# Designing a minibinder against TonB

The target is the energy transducer TonB from Rheinheimera sp.

Target sequence: MKKSCLLLVSAIISSSACSNLNQSSEIEYLDLVGDKEAVESYWVVDRVVVPGYPATAGKNGISGCVEFTLIIDANGKPQNMAVIKSFPGSTFNKKAYEALRKFRWAPGASNTQKQPVLTTIQLDFTTQKSVNHAEAYSACKI

Starting minibinder: EEFFAIKFDEYTLTKEKGKKTLSIVFRYREDGEELTLRIEVHIQDPNRISFTYTIEDEEEEEEEE

A model of the two together, with the target as the first chain:
Amino acid sequence: MKKSCLLLVSAIISSSACSNLNQSSEIEYLDLVGDKEAVESYWVVDRVVVPGYPATAGKNGISGCVEFTLIIDANGKPQNMAVIKSFPGSTFNKKAYEALRKFRWAPGASNTQKQPVLTTIQLDFTTQKSVNHAEAYSACKI
Amino acid sequence: EEFFAIKFDEYTLTKEKGKKTLSIVFRYREDGEELTLRIEVHIQDPNRISFTYTIEDEEEEEEEE
Repeated sequence: MKKSCLLLVSAIISSSACSNLNQSSEIEYLDLVGDKEAVESYWVVDRVVVPGYPATAGKNGISGCVEFTLIIDANGKPQNMAVIKSFPGSTFNKKAYEALRKFRWAPGASNTQKQPVLTTIQLDFTTQKSVNHAEAYSACKI
Repeated sequence: EEFFAIKFDEYTLTKEKGKKTLSIVFRYREDGEELTLRIEVHIQDPNRISFTYTIEDEEEEEEEE
């Protein structure tokens, strides 16, 4: 019930600050899906968090991948993360999500405007001596 | 939850400028055995990062033939 729209700035002019109660998740972005060189021109990964490996998958020698769409926002943080492909099933989804949300990107040298972008990223999970090697290669190219 | 779940979120890598491959080695014990976990991080391209998890022990080279 926290209705105190105790906004951030607009202290004054806003005669009805509460009417500015927006969801605030709307980010204007450049769509770079499918254009990895363009992505790297705008944002370069700066912090990678190593995902945990799901215990059952590790014990059973299962490899796989999870691919997300996401927006890299003006602060180099991931927003609007959504799984668009995963293998096998949802086995790696939780661990991949928990890691990716902590990733950070730094602006590319010519991205002084810190332009947010929409992109994809696939995270591959490979264990040595994988028992599903052929399927993982077919699904994830790993 | 298992040995693959040992606090990985405590190991954050800051990408060093220009590097595409990083390797982390942990030694730990499980059920009295000393094991080595090697994690290789390969930044394939801006849309793909691969993590390879290898459990090594003193006998990893099973002298097979």

All structures and binding outcomes here are computer predictions, and none has been measured.

## 1. What does F4A do to binding?

F4A is predicted to leave binding about the same. In the binder's helix, Phe4 lies against the target's Tyr53 and forms a backbone hydrogen bond with it, while Ala4 makes no lasting contact. That interaction seems dispensable. The starting design remains the reference, the best design so far, from which each mutant is made and against which it is compared.

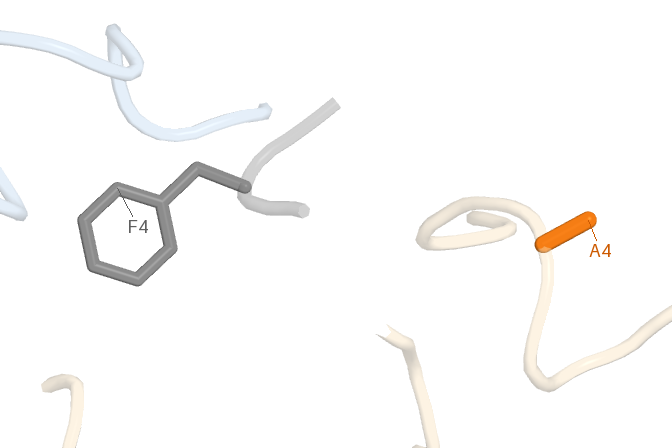
F4A, with no target residue near enough to draw; close-ups show old side chains in gray, new ones in orange and target residues in blue. Each close-up shows one of several predicted models, with close polar atoms joined by dashes; some don't hold up in repeat predictions, and the text doesn't count them.

## 2. How does E1I/F4E fare?

E1I/F4E has little predicted effect and is not kept. The binder's first residue only grazes the target's Ala55, as either glutamate or isoleucine. Glu4 gives up the target's Tyr53 and just brushes its Val50, while the binder's Ile49 gains contact with the target's Val48.

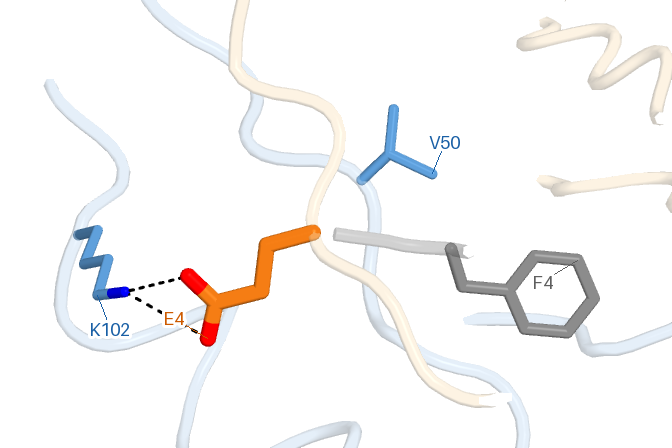
F4E, with the target's Val50 and Lys102.

## 3. What follows from E2Q/F8M?

With E2Q/F8M, predicted binding hardly moves, so the reference stands. In the binder's helix, Gln2 loses the faint contact Glu2 has with the target's Ala55. The flexible, nonpolar Met8 settles against the target's Val50, which Phe8 only skims, but the pair brings no net benefit.

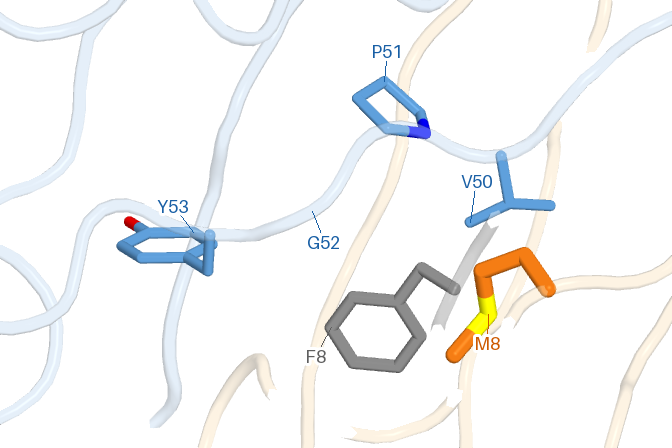
F8M beside the target's Val50, Pro51, Gly52 and Tyr53.

## 4. How does D9R/K15V affect binding?

D9R/K15V is predicted to improve binding and becomes the reference. Neither Asp9 nor Lys15, in the loops flanking the binder's first strand, holds on to the target. Arg9 now forms a backbone hydrogen bond with the target's Gly52, and Val15 forms one with its Asp46 while resting against Asp46 and Val48.

Between them, the binder's Tyr11 gains a backbone hydrogen bond to the target's Val50, and its Glu10 meets the target's Val49 and makes a salt bridge with Lys102. The whole segment appears to pair with the target's strand. Valine favors an extended backbone, which may help, but neither substitution can be credited alone.

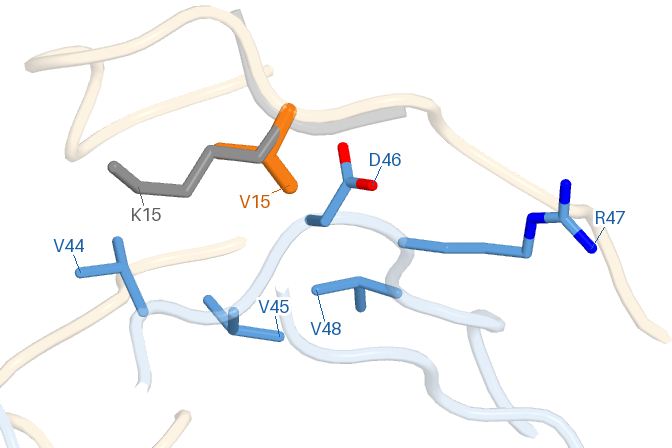
K15V alongside the target's Val44, Val45, Asp46, Arg47 and Val48.

## 5. What happens with Y11P/D45S?

Y11P/D45S is predicted to be roughly neutral and is set aside. The binder's Pro11 keeps the backbone hydrogen bond to the target's Val50, presumably through its carbonyl, and adds side-chain contact there. Ser45, in the third strand, loses Asp45's salt bridge to the target's Lys36, and the binder's Pro46 also leaves that lysine. The binder's Val15 gains the target's Val45, so gains and losses may cancel.

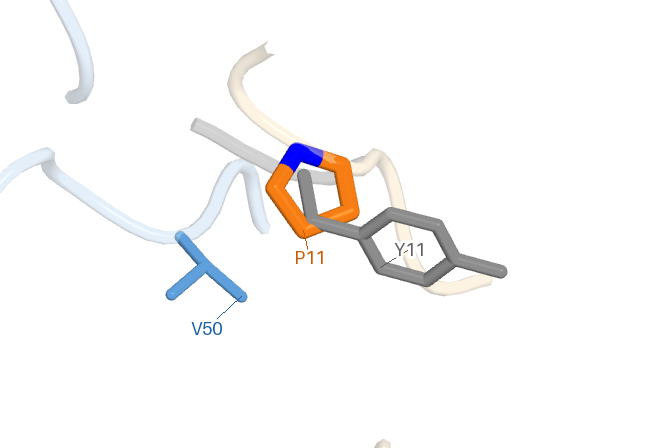
Y11P next to the target's Val50.

## 6. What does F8Y change?

Predicted binding is similar with F8Y, which is not carried forward. In the current reference, the binder's Phe8 lies on the target's Val50 and Gly52. Tyr8 meets the target's Ala55 instead, and the binder's Phe4 loses contact with the target's Gly58. The helix seems to tolerate either arrangement.

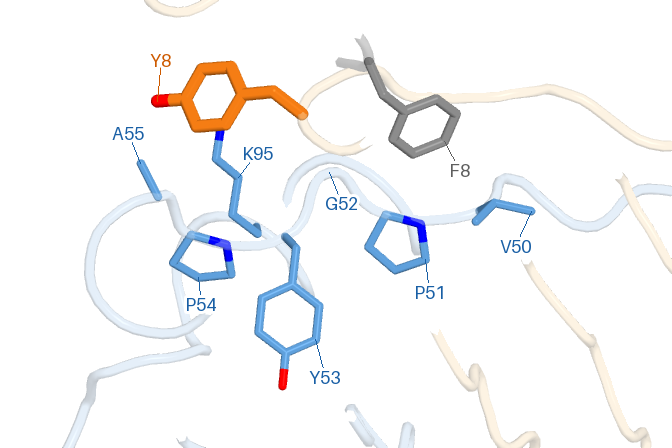
F8Y with the target's Val50 to Ala55 and Lys95.

## 7. What is the effect of Y11F?

Y11F is predicted to weaken binding and is dropped. In the binder's first strand, Phe11 touches the target's Val50 but lacks the backbone hydrogen bond that Tyr11 makes with it. Poorer strand pairing may contribute, although the contacts do not explain why removing a side-chain hydroxyl should disturb the backbone.

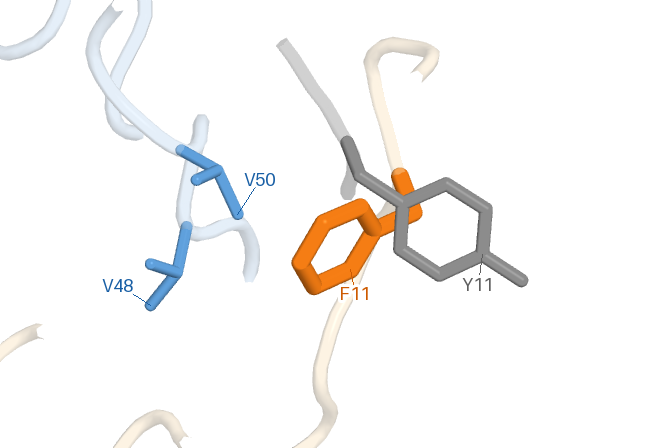
Y11F near the target's Val48 and Val50.

## 8. How does L13I compare?

L13I makes no real difference to predicted binding, and Leu13 stays. Both residues, in the binder's first strand, form a backbone hydrogen bond with the target's Val48 and lean on its Val50. Either branched, nonpolar side chain seems to suit this valine-rich surface.

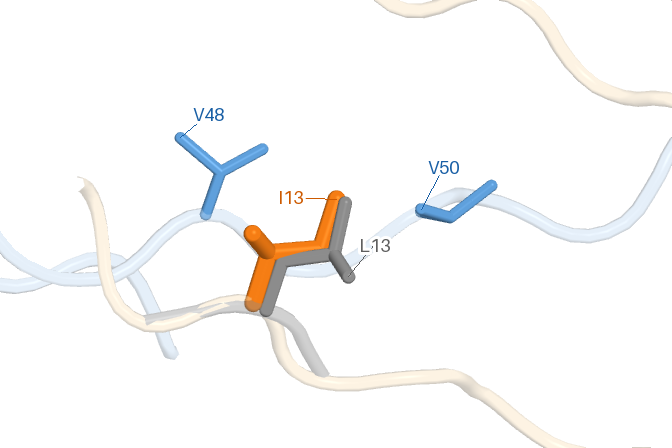
L13I with the target's Val48 and Val50.

## 9. What comes of E2V?

The prediction for E2V is essentially unchanged binding, so the reference is retained. Neither Glu2 nor Val2, at the start of the binder's helix, stays in contact with the target. Trading a charge for a nonpolar group probably matters little with no partner to meet.

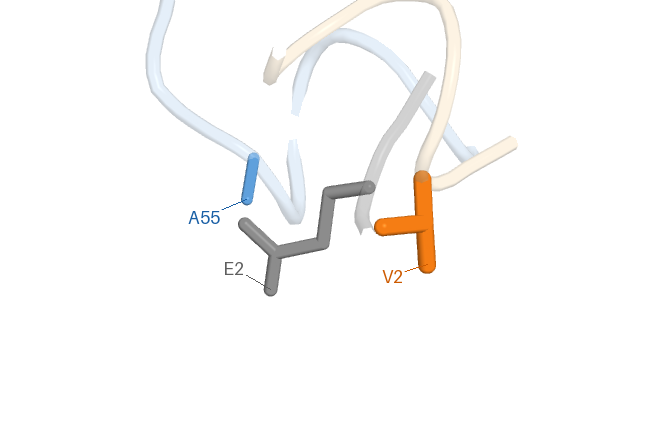
E2V and the target's Ala55.

## 10. How does binding respond to E10Q/F51A?

E10Q/F51A is predicted to impair binding and is discarded. The binder's Gln10 still touches the target's Val49 and Lys102, but the salt bridge to that lysine becomes a hydrogen bond. In the binder's fourth strand, Phe51 nestles among the target's Val48, Val50, Pro51 and Leu123. Ala51 loses these contacts while keeping the backbone hydrogen bonds to the target's Asp124 and Thr126.

The binder's Phe4 and Tyr53 also lose the target's Gly58 and Val50, respectively, though its Arg48 gains contact with the target's Asp124. An underfilled hydrophobic pocket is a plausible cause, but the lost charge may share the blame.

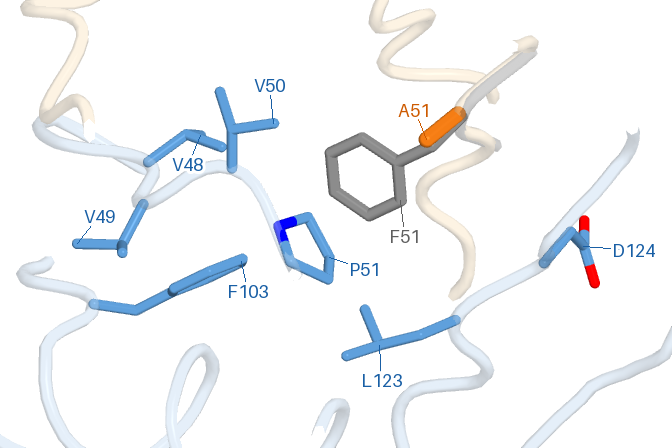
F51A among the target's Val48 to Pro51, Phe103, Leu123 and Asp124.

## 11. What does F51K do?

F51K is predicted to weaken binding greatly and is rejected. No reliable bound arrangement emerges, so the new contacts are unknown. The binder's Phe51 sits among nonpolar target side chains, and a lysine there would probably have to bury its charge without a partner. As a single substitution, this shows that position 51 matters in its own right.

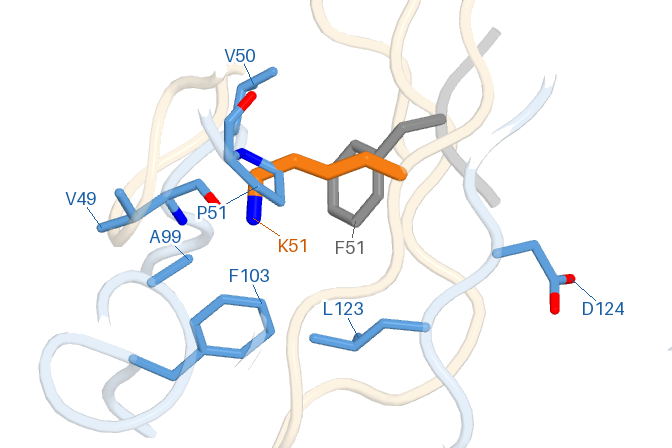
F51K laid onto the reference pose, with the target's Val49 to Pro51, Ala99, Phe103, Leu123 and Asp124.

## 12. What is the result of I49S/F51L?

I49S/F51L is predicted to impair binding severely, and the reference is kept. This mutant has no dependable bound structure. In the reference, the binder's Ile49 rests against the target's Phe103 and Ile121, and its backbone pairs with the target's Gln122 and Asp124. A small, polar serine would leave that hydrophobic patch poorly covered, and leucine may fill Phe51's pocket less well. Their separate costs are unknown.

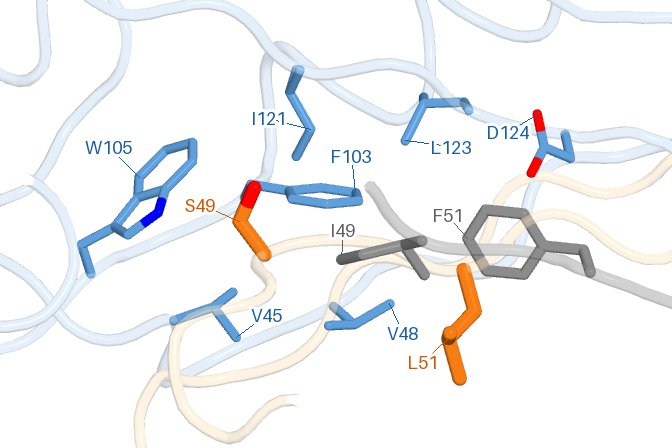
I49S/F51L laid onto the reference pose, with the target's Val45, Val48, Phe103, Trp105, Ile121, Leu123 and Asp124.

## 13. How does K7M fare?

K7M is predicted to strengthen binding, and this mutant becomes the reference. Lys7, in the binder's helix, has no persistent target contact. Met7 lies against the target's Tyr53 and Gly58 and forms a backbone hydrogen bond with that tyrosine. An uncharged, flexible side chain plausibly suits the aromatic surface better.

The rest of the helix adjusts: the binder's Phe8 gains the target's Tyr53 and Ala55, and its Phe4 moves from the target's Gly58 to Lys59. The better-seated helix apparently outweighs the contacts that the binder's Ile39 and Tyr53 lose with the target's Val50.

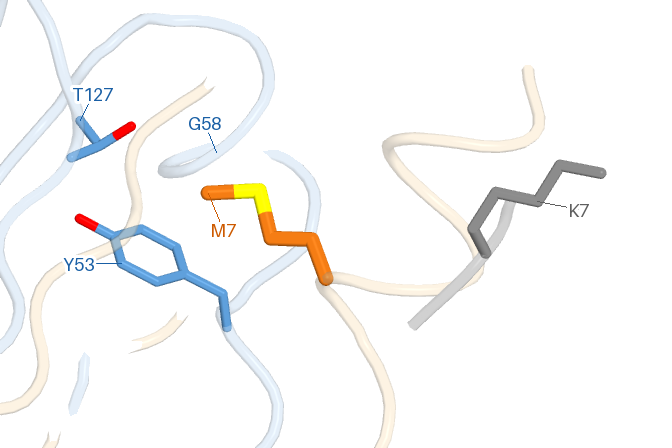
K7M with the target's Tyr53, Gly58 and Thr127.

## 14. What happens with T12V?

T12V leaves predicted binding much as it is and is not adopted. Thr12, in the binder's first strand, touches the target's Arg47 and Val49, whereas Val12 keeps only Arg47. The two side chains have similar shapes, and the hydroxyl seems to contribute little.

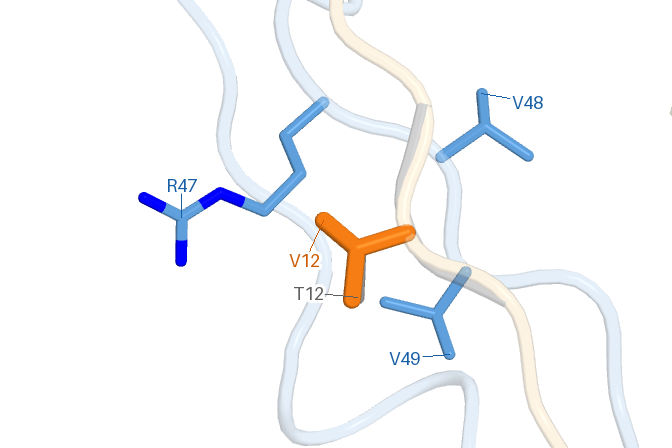
T12V beside the target's Arg47, Val48 and Val49.

## 15. What follows from E10Q/Y11P?

E10Q/Y11P is predicted to weaken binding, so neither substitution is kept. The binder's Gln10 avoids Glu10's closeness to the target's like-charged Glu98, but trades the salt bridge with Lys102 for a hydrogen bond and loses the target's Val49 and Pro51. Pro11 preserves Tyr11's contacts with the target's Val50.

The binder's Met7 loses its backbone hydrogen bond and its contact with the target's Gly58, and its Phe4 leaves the target's Lys59. New contacts with the target's Val50 and Gln128 do not appear to compensate. Both mutants containing E10Q fare worse, which hints that the charge helps, but neither isolates it.

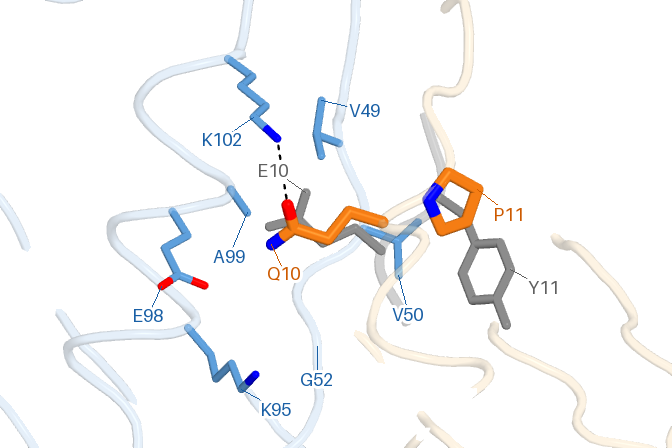
E10Q/Y11P with the target's Val49, Val50, Gly52, Lys95, Glu98, Ala99 and Lys102.

## 16. How does F8D affect binding?

F8D is predicted to impair binding, and Phe8 stays. The binder's Phe8 now spans the target's Tyr53, Ala55 and Lys59. Asp8 keeps only Tyr53 and adds a salt bridge to the target's Lys95, while the target's Gly58 passes from the binder's Met7 to its Phe4. An exposed salt bridge probably cannot replace a broad nonpolar contact. This fits the earlier tolerance of the bulkier, uncharged methionine and tyrosine.

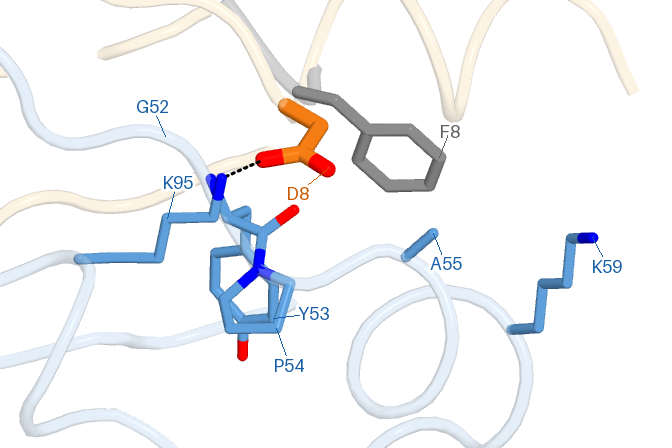
F8D with the target's Gly52 to Ala55, Lys59 and Lys95.

## 17. What does Y11A change?

Y11A is predicted to weaken binding and is not taken forward. The binder's Ala11 retains both the backbone hydrogen bond and the side-chain contact with the target's Val50. The differences lie elsewhere: the binder's Met7 loses the target's Gly58 to Phe4, its Phe8 leaves the target's Tyr53 and Ala55, and its Ile39 and Tyr53 regain the target's Val50.

The binder's Tyr11 may help position the helix. However, phenylalanine also impairs predicted binding and proline is tolerated in one pairing, so no simple rule explains this position.

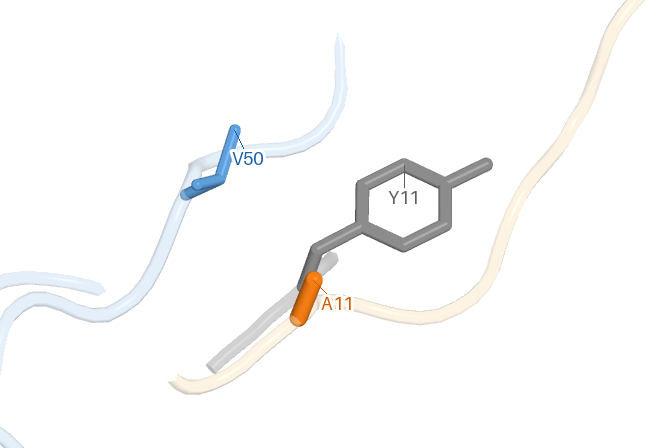
Y11A next to the target's Val50.

## 18. What is the effect of P46A?

Binding is predicted to hold steady with P46A, and the reference is unchanged. In the loop before the binder's fourth strand, Ala46 touches the same target residues as Pro46: Lys36, Val39 and Glu40. A small nonpolar side chain seems sufficient, without proline's rigid ring.

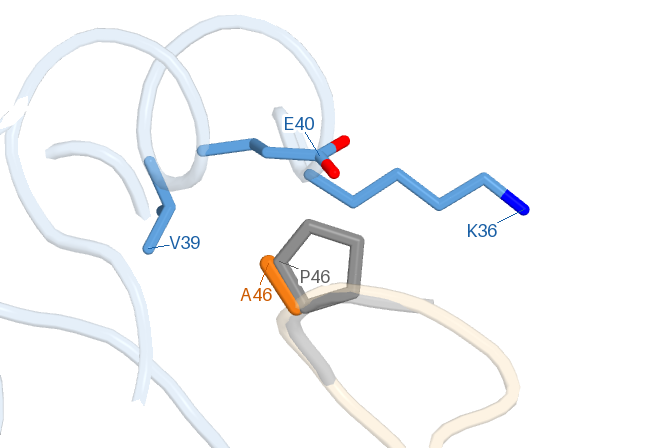
P46A with the target's Lys36, Val39 and Glu40.

## Which design comes out best?

The best design carries K7M/D9R/K15V. It is predicted to bind far better than the starting design, and its interface is modelled with confidence.

Final sequence: EEFFAIMFREYTLTVEKGKKTLSIVFRYREDGEELTLRIEVHIQDPNRISFTYTIEDEEEEEEEE

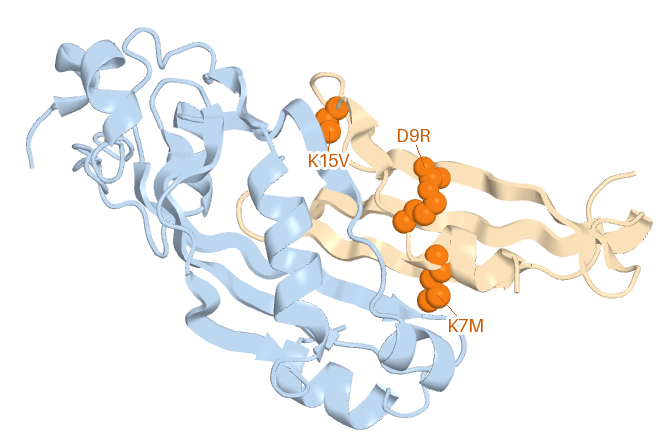
The final complex, with the target in pale blue, the binder in pale orange and the side chains that differ from the start as orange spheres.

## What does this target want from a binder?

The predictions favor backbone pairing along two target strands. Binder residues 11 to 15 follow the target's Asp46 to Val50, and residues 47 to 55 follow its Gln122 to Gln128. The first pairing arrives with Arg9 and Val15 together.

Between these strands, the predictions favor hydrophobic side chains. The clearest case is the binder's Phe51, among the target's Val48, Val50, Pro51 and Leu123, with the binder's Ile49 covering the target's Phe103 and Ile121 nearby. In the binder's helix, Met7 and a large uncharged residue at position 8 suit the surface around the target's Tyr53. Tyrosine is the safest choice at binder position 11, and an acid at position 10, facing the target's Lys102, is tentatively favored.

The changes to avoid are a charge at binder position 51, shrinking positions 49 and 51 together, aspartate at position 8, and phenylalanine or alanine at position 11. Binder positions 1, 2, 4, 12, 13 and 46 tolerate the substitutions tried, with no predicted gain in binding.